Researcher: The target is UDP-3-O-acyl-N-acetylglucosamine deacetylase from Acidobacteriota, possibly just one domain of it. The site is mostly loops, with a helix and a little strand.

Target: MAWQRTLARAVETEGVGIHSGANVKIRLRPAPVGTGVVFVRTDLGVAIPARAEHARDFSFATTIGVRGAEVGTIEHLMSALYALGITNVFVDISGPEVPVLDGSALPFVQMIKRAGVMEQSSSFPEVRLLKTVRVEDGDRFVELHPSETFSVDYRVRYKAPVVGDQRLTFTVSPERYATAIAPARTFGFLSDVKALRDRGLGRGGSLSNCVIVDEHRVLSGRLRFRDEFVRHKVLDLIGDLALLEYPLRAHVVAHKAGHALHVAAVRELLSQPEAWELFEPERVTPLSVHPFAMEPAAQAVAG

Starting minibinder: NKEDEQKFQKFLFDFIYDFAEVAKSKGIPVSNEKAFKLLQKTMEIYEEIFKEYSDKMSIEELIKIMKEVIKEKEKEL

Structure prediction before any mutation:
């Protein structure tokens, strides 16, 4: 990725917040060189840059906030933006939570494609690892290793046999992400539903946005992939790593991790300046002169 | 229509949870073969009812009818 990128036009959608159950509108719109990804709480008049320093709560989703203004459940949208190489965008939102849509990143990938991508006339440095960086919590860990690519090796181990032991190795590119990772939906255990309801959370959960499981079975229909669970973990990891802001050149190994540990890895990397460098890629001819632009879909993205 | 489909999918989500809680109260995990088959059959009945009647009555009235079916299915556990 040699140049900064934004959207060619604004695009919007709406849907329910998974925890609030409220209908929320969002609008992705073009942003100048150097903006990064910035959420704008239009109801509060507060801008919140999507950077690791603003990450706040990781219990069931990634939340960012400044001065008492927050936006929750950002990880699926951030995952799509980062994997598709959108470096500058305003995300206008009228409430505290990104719509969950179908529970995957696929609707956001489709939004970005409909908006089109505009390459901007400024380069974008990459973060390249010089040494291994590791964070851990018991037997859970995330490691960042020097690599020429952005790749992930993710392993989950659940006692519940329905998930069991799943592992995926994946090299991130826009086209491979869009087909192999973006469609993977979030999942929830029935045992967690009571805890969420007791806290006033999970109010927007439905079969259109969440895979429901118990220890042995998928209760809510069919998976999109046999290994959809680890694919969704990779999706979340990419979304949480996007809080680094710059494109990452690393091989990322994650074992039994989650949002808190994903973001901890970004913070640990940033705290060790000897472990990475900003690399300016060589100048390249700008990508296509016809922006990626498509007519808006006649219906909302499939749930 | 899309709004009715969303309400129906929310109902199915709540049904899975409620059915599983009743099964648990009787010492039966919802993943038990008989309980799971009953869950699946009941969901198929709901999908058939929604498909056939969603343009013939309000979604709210349809959900009330389906909730009465839940009570009978819970007795089969």
């Amino acid at each position: 990725m040699a140049w900064q990128r934004t959207l060619a036009r604004a695009v919007e959608t709406e849907g329910v917040g998974i925890h609030s159950g409220a209908n929320v509108k969002i609008r992705l719109r073009p942003a100048p060189v150097g903006t990064g990804v910035v959420f704008v709480r239009t109801d509060l008049g507060v801008a919140i840059p999507a950077r690791a320093e603003h990450a706040r709560d990781f219990s069931f989703a990634t939340t960012i906030g400044v001065r008492g203004a927050e936006v929750g459940t950002i990880e699926h949208l951030m995952s799509a933006l980062y994997a598709l190489g959108i470096t500058n965008v305003f995300v206008d939102i009228s409430g505290p939570e990104v719509p969950v849509l179908d529970g995957s990143a696929l609707p956001f990938v489709q939004m970005i494609k409909r908006a089109g991508v505009m390459e901007q006339s400024s380069s974008f440095p990459e973060v390249r690892l010089l040494k291994t960086v590791r964070v851990e919590d018991g037997d859970r860990f995330v490691e960042l290793h020097p690599s020429e690519t952005f790749s992930v090796d993710y392993r989950v181990r659940y006692k519940a046999p329905v998930v069991g032991d799943q592992r995926l190795t994946f090299t991130v590119s826009p086209e491979r992400y869009a087909t192999a990772i973006a469609p993977a939906r979030t999942f929830g255990f029935l045992s967690d539903v009571k805890a969420l309801r007791d806290r006033g959370l999970g109010r927007g959960g439905s079969l259109s946005n969440c895979v429901i499981v118990d220890e042995h079975r998928v209760l809510s229909g069919r998976l999109r992939f046999r290994d959809e669970f680890v694919r969704h973990k990779v999706l979340d990891l990419i979304g949480d790593l996007a809080l680094l802001e710059y494109p990452l050149r690393a091989h990322v190994v994650a074992h039994k991790a989650g949002h808190a540990l994903h973001v901890a890895a970004v913070r640990e990397l940033l705290s060790q300046p000897e472990a990475w460098e900003l690399f300016e890629p060589e100048r390249v001819t700008p990508l296509s002169v016809h922006p990626f632009a498509m007519e808006p879909a006649a219906q909302a993205v499939a749930g | 229509n899309k709004e009715d489909e969303q309400k129906f999918q929310k109902f199915l989500f709540d049904f899975i949870y409620d059915f599983a809680e009743v099964a648990k109260s009787k010492g039966i995990p919802v993943s038990n073969e008989k309980a799971f088959k009953l869950l699946q059959k009941t969901m198929e009945i709901y999908e058939e009812i929604f498909k056939e009647y969603s343009d013939k009555m309000s979604i709210e009235e349809l959900i009330k009818i389906m909730k009465e079916v839940i009570k009978e299915k819970e007795k089969e556990l």

Modeller: All structures and outcomes here are computed, not measured. The binder has 77 residues, so any higher number belongs to the target.

Researcher: The first candidate has Q6E in helix 1 and E33D in helix 2. Q6 has no steady target contact, and E33 grazes R217. This pair would impair recognition. True?

Modeller: Not true; predicted recognition improves, and this becomes the running best. E6 hydrogen-bonds to S206 and S208, and D33 forms a salt bridge with R217. Both carboxylates find suitable partners, so either could be responsible.

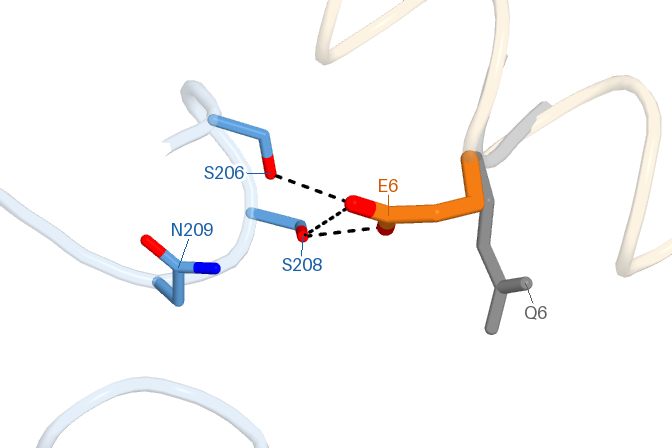
Q6E near target S206, S208 and N209, with the old side chain gray, the new one orange and target residues blue. These views use one predicted model apiece and draw its polar contacts as dashes; the text follows the consensus of the predictions, so the two can differ.

Researcher: Rate Q9V with V30M for affinity. Q9 packs against L207 and S208 and shares a backbone hydrogen bond with L207. V30, in the binder's loop, rests on D214 and L219.

Modeller: Most likely strongly negative. No reliable bound arrangement emerges, so there are no contacts to interpret, and neither change can be singled out.

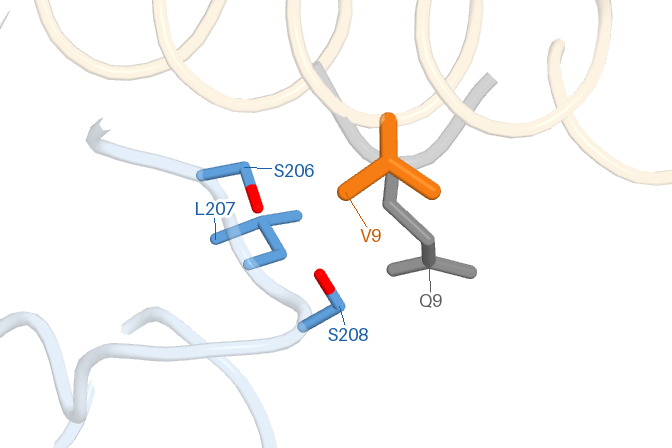
Q9V with target S206, L207 and S208.

Researcher: Would F36Y make the binder better? That helix 2 ring lies against R217 and L219.

Modeller: Probably not; it looks unchanged. Y36 keeps the packing and hydrogen-bonds to the V218 backbone, while binder Q40 bonds to the L219 backbone. These bonds may only repay the cost of displacing water. F36 stays.

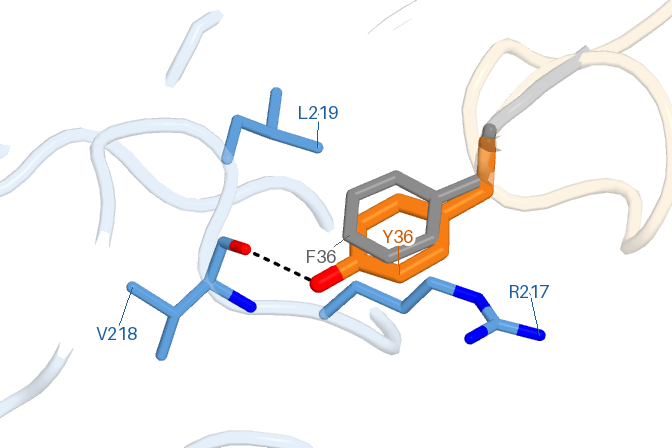
F36Y with target R217, V218 and L219.

Researcher: K10 hydrogen-bonds to the backbone of R203 and G205 and leans on S206. Combining K10I with F36L, at the ring against R217 and L219, would impair recognition. True?

Modeller: True, predicted recognition falls below the running best. I10 cannot make those side-chain bonds and only brushes G205 and S206. L36 keeps R217 but loses L219. Either loss could matter.

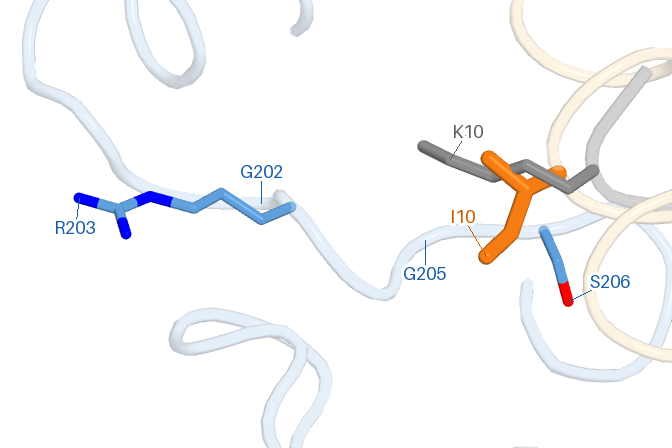
K10I with target G202, R203, G205 and S206.

Researcher: Rate V30K alone, replacing the valine against D214 and L219.

Modeller: Most likely negative, by a wide margin. K30 only skims S191, D214 and R217, forming no salt bridge, and binder S31 loses its hydrogen bonds to D214. I infer that valine's snug fit holds the binder's loop in position.

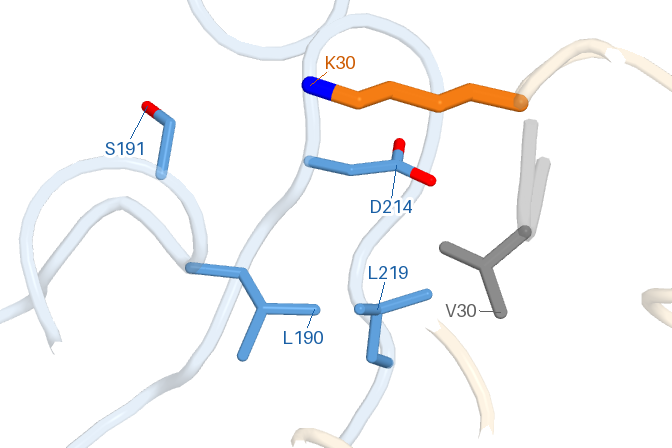
V30K with target L190, S191, D214 and L219.

Researcher: Would Y17F make the binder better? Y17, in helix 1, sits against L190, V193, K194 and R197.

Modeller: Probably, yes, and it becomes the running best. F17 keeps all four contacts and adds I212. Tyrosine's hydroxyl has no predicted hydrogen bond to the target, so removing it plausibly lets the ring settle into this greasy patch.

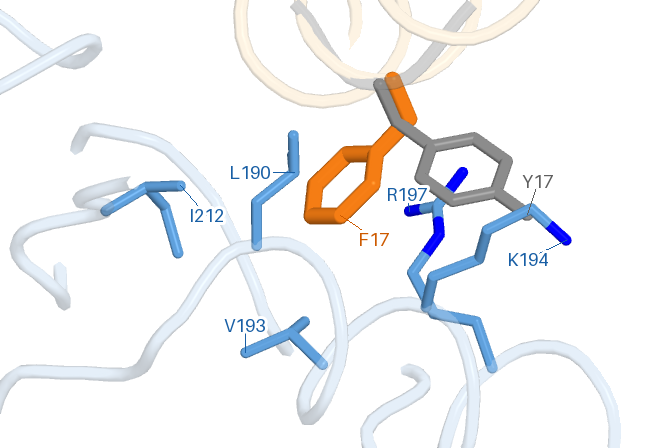
Y17F with target L190, V193, K194, R197 and I212.

Researcher: D14 forms a salt bridge with R197, and M43, in helix 2, grazes L207 and L219. D14E with M43Q would impair recognition. True?

Modeller: Not true; predicted recognition stays steady. E14 keeps the bridge, so either acid seems to reach. Q43 hydrogen-bonds to the L219 backbone, while binder A20 loses contact with L190. Neither change is kept.

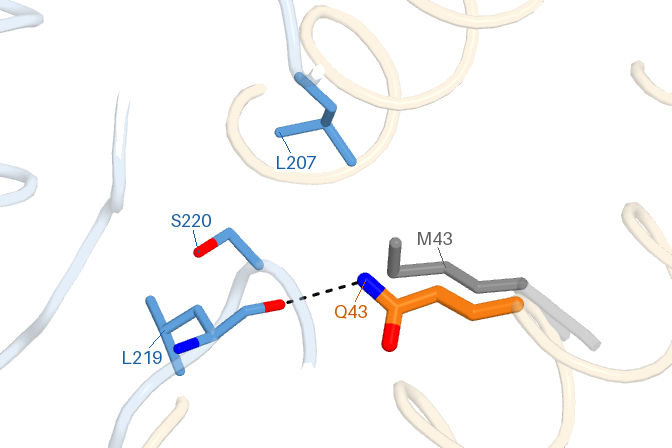
M43Q with target L207, L219 and S220.

Researcher: Rate Y46M with E47R. Both old residues are in helix 2, without steady target contacts.

Modeller: Positive, most likely, and both join the running best. M46 still makes no steady contact, and R47 only brushes L207 and S220. The contacts don't explain the gain.

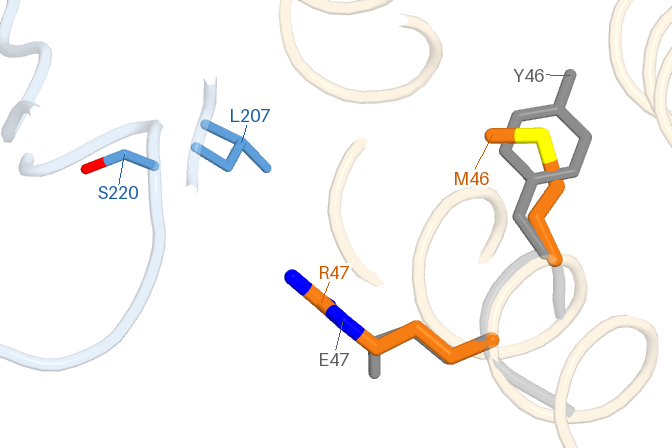
E47R and Y46M with target L207 and S220.

Researcher: Would L12E make the binder better? L12, in helix 1, packs against L207.

Modeller: Probably not; it looks worse. E12 still meets L207, but binder Q9 stops packing there and E6 loses both serine bonds. A charge beside this leucine probably unsettles the start of helix 1.

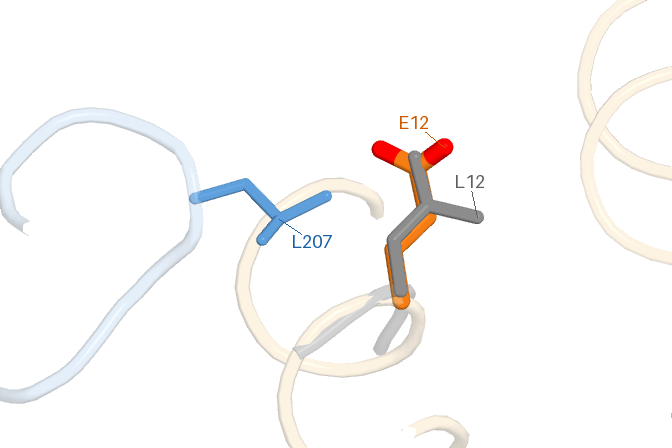
L12E with target L207.

Researcher: I16, one turn further along, contacts L207, L219 and S220. I16Q would impair recognition. True?

Modeller: True, predicted recognition is severely impaired. Q16 hydrogen-bonds to S220, and binder Q40 and M43 gain contacts, but the packing of residue 16 against both leucines disappears. New polar bonds apparently cannot replace that hydrophobic contact.

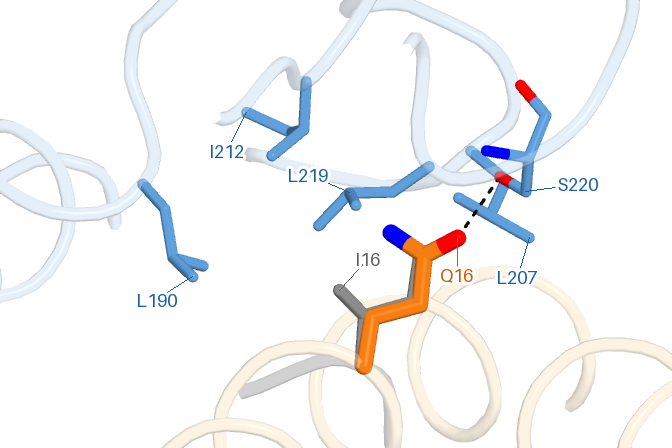
I16Q with target L190, L207, I212, L219 and S220.

Researcher: Rate Q9D with R47N. Q9 bonds backbone to backbone with L207 and packs on it and S208; R47 lightly touches L207 and S220.

Modeller: Negative, most likely. D9 only grazes S206 through S208, N47 makes no steady contact, and E6 loses its serine bonds. The loss of Q9's backbone bond suggests that a side chain can influence how the main chain sits, though R47N may contribute too.

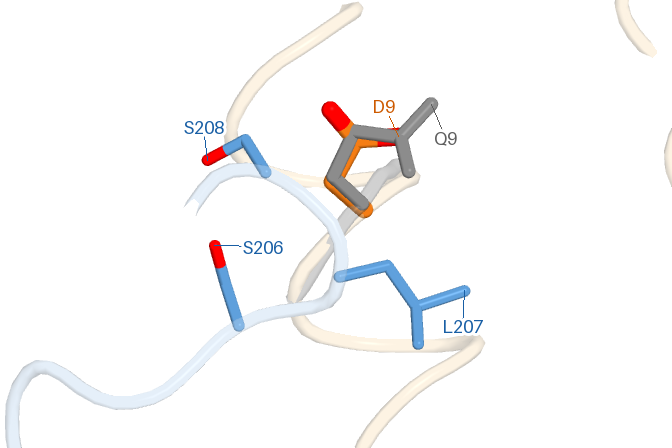
Q9D with target S206, L207 and S208.

Researcher: Would N32D with M43L make the binder better? N32, in the loop, brushes R217, and M43 skims L207, L219 and S220.

Modeller: Probably not; it looks unchanged. D32 forms no salt bridge with R217, and L43 only grazes L219. Binder Q40 gains a hydrogen bond while some helix 1 packing slips. Both positions seem peripheral, and the running best stands.

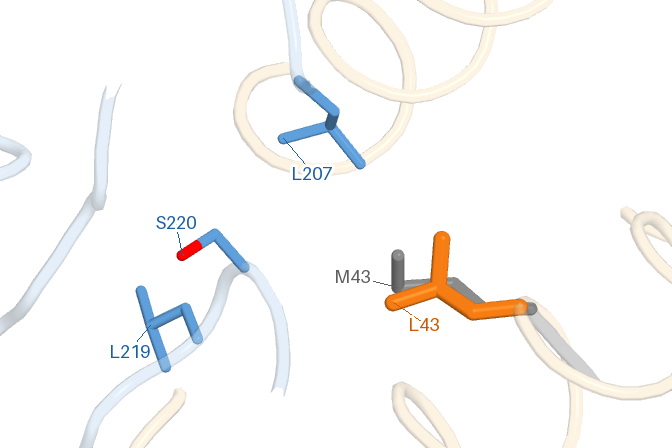
M43L with target L207, L219 and S220.

Researcher: F17 contacts L190, V193, K194, R197 and I212, and V30 contacts D214 and L219. F17Y with V30Y would impair recognition. True?

Modeller: True, and the predicted drop is large. Y17 gives up I212, Y30 gives up L219, and S31 again loses its bonds to D214. Restoring Y17 undoes an earlier gain, and the resemblance to V30K suggests that bulk at 30 also hurts.

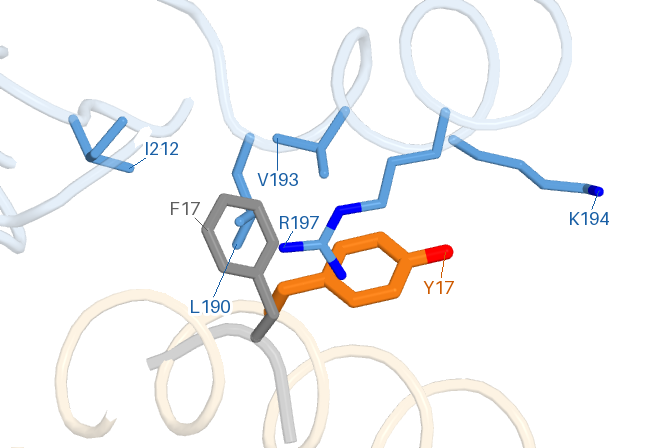
F17Y with target L190, V193, K194, R197 and I212.

Researcher: Rate L12Y with M43I. L12 rests on L207, while M43 lightly touches L207, L219 and S220.

Modeller: Null, most likely, so neither is kept. Y12 still packs against L207, I43 has no steady contact, and a few helix 1 contacts fade. An aromatic ring can apparently cover L207 in a way that suits it better than glutamate does.

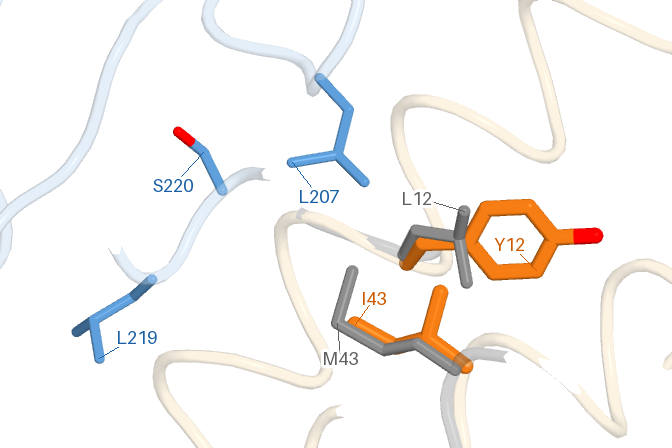
L12Y and M43I with target L207, L219 and S220.

Researcher: Would F13L with V30A make the binder better? F13 lies against G205, S206, L207, C210 and I212, and V30 against D214 and L219.

Modeller: Probably not; it looks worse. L13 loses C210, A30 merely brushes D214, and F17 loses I212. Both replacements are smaller and may leave gaps, but their effects can't be separated here.

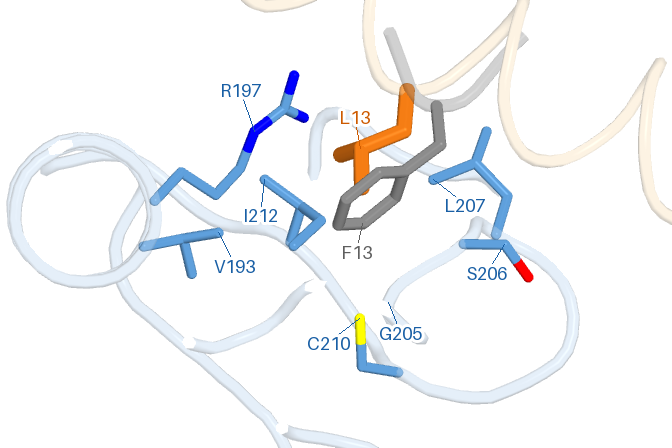
F13L with target V193, R197, G205, S206, L207, C210 and I212.

Researcher: F13M alone, replacing that same ring against G205 through L207, C210 and I212, would impair recognition. True?

Modeller: Not true; predicted recognition holds steady, and F13 stays. M13 keeps every contact except C210, and F17 again loses I212. So those two contacts look dispensable here, and a flexible hydrophobic chain seems able to stand in for the ring.

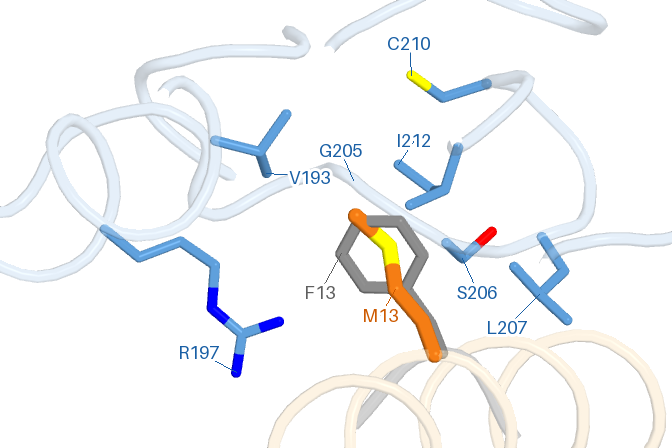
F13M with target V193, R197, G205, S206, L207, C210 and I212.

Researcher: Rate E21R with F36Y. E21, in helix 1, packs and forms a salt bridge with K194; F36 lies against R217 and L219.

Modeller: Null, most likely. R21 has no steady target contact, while Y36 keeps its packing and again bonds to the V218 backbone. Since F36Y alone looks neutral in the earlier candidate, the K194 bridge probably adds little. Neither change is kept.

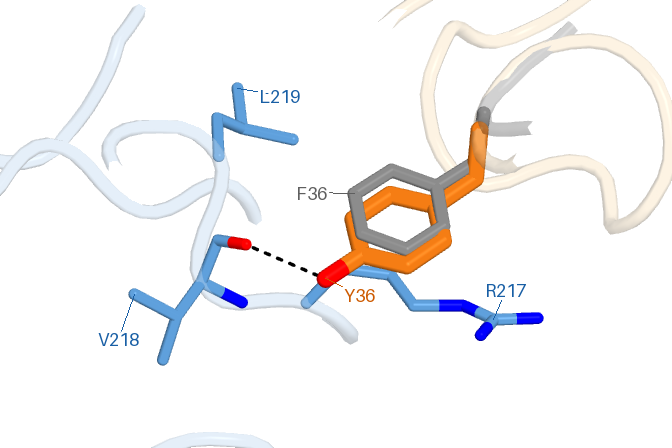
F36Y with target R217, V218 and L219.

Researcher: Which design comes out on top?

Modeller: The one carrying Q6E, Y17F, E33D, Y46M and E47R. It is predicted to be far better than the start, with a confidently modelled interface.

Final design: NKEDEEKFQKFLFDFIFDFAEVAKSKGIPVSNDKAFKLLQKTMEIMREIFKEYSDKMSIEELIKIMKEVIKEKEKEL

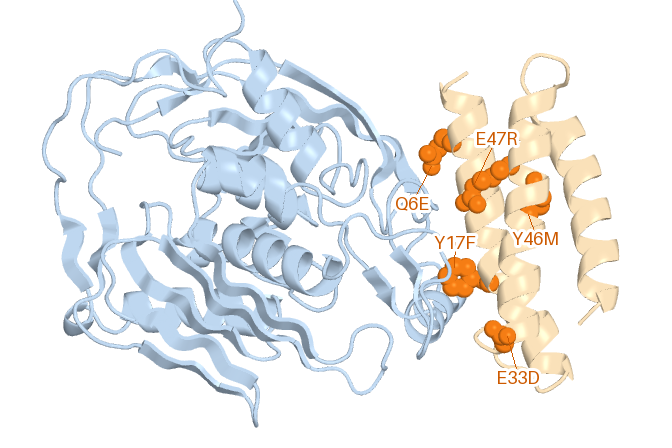
The whole final complex, with the target pale blue, the binder pale orange and the changed side chains as orange spheres.

Researcher: What does this target want from a binder?

Modeller: The predictions favor a hydrophobic face on helix 1. That means isoleucine at 16 against L207 and L219, phenylalanine over tyrosine at 17, phenylalanine or methionine at 13, and leucine or perhaps tyrosine at 12. In the loop they favor valine at 30, beside S31 and its bonds to D214. On helix 2, either phenylalanine or tyrosine at 36 covers R217 and L219.

Around that core, the favored design has E6, Q9 and K10 hydrogen-bonding to the target's loop between R203 and S208, with acids at 14 and 33 facing R197 and R217. Those assignments rest on paired changes, as does the unexplained benefit of M46 with R47. Positions 21, 32 and 43 look tolerant.

The predictions argue against a charge at 12, a polar side chain at 16, and long or bulky residues at 30. They also give no reason to trade hydrophobic packing for an extra hydrogen bond.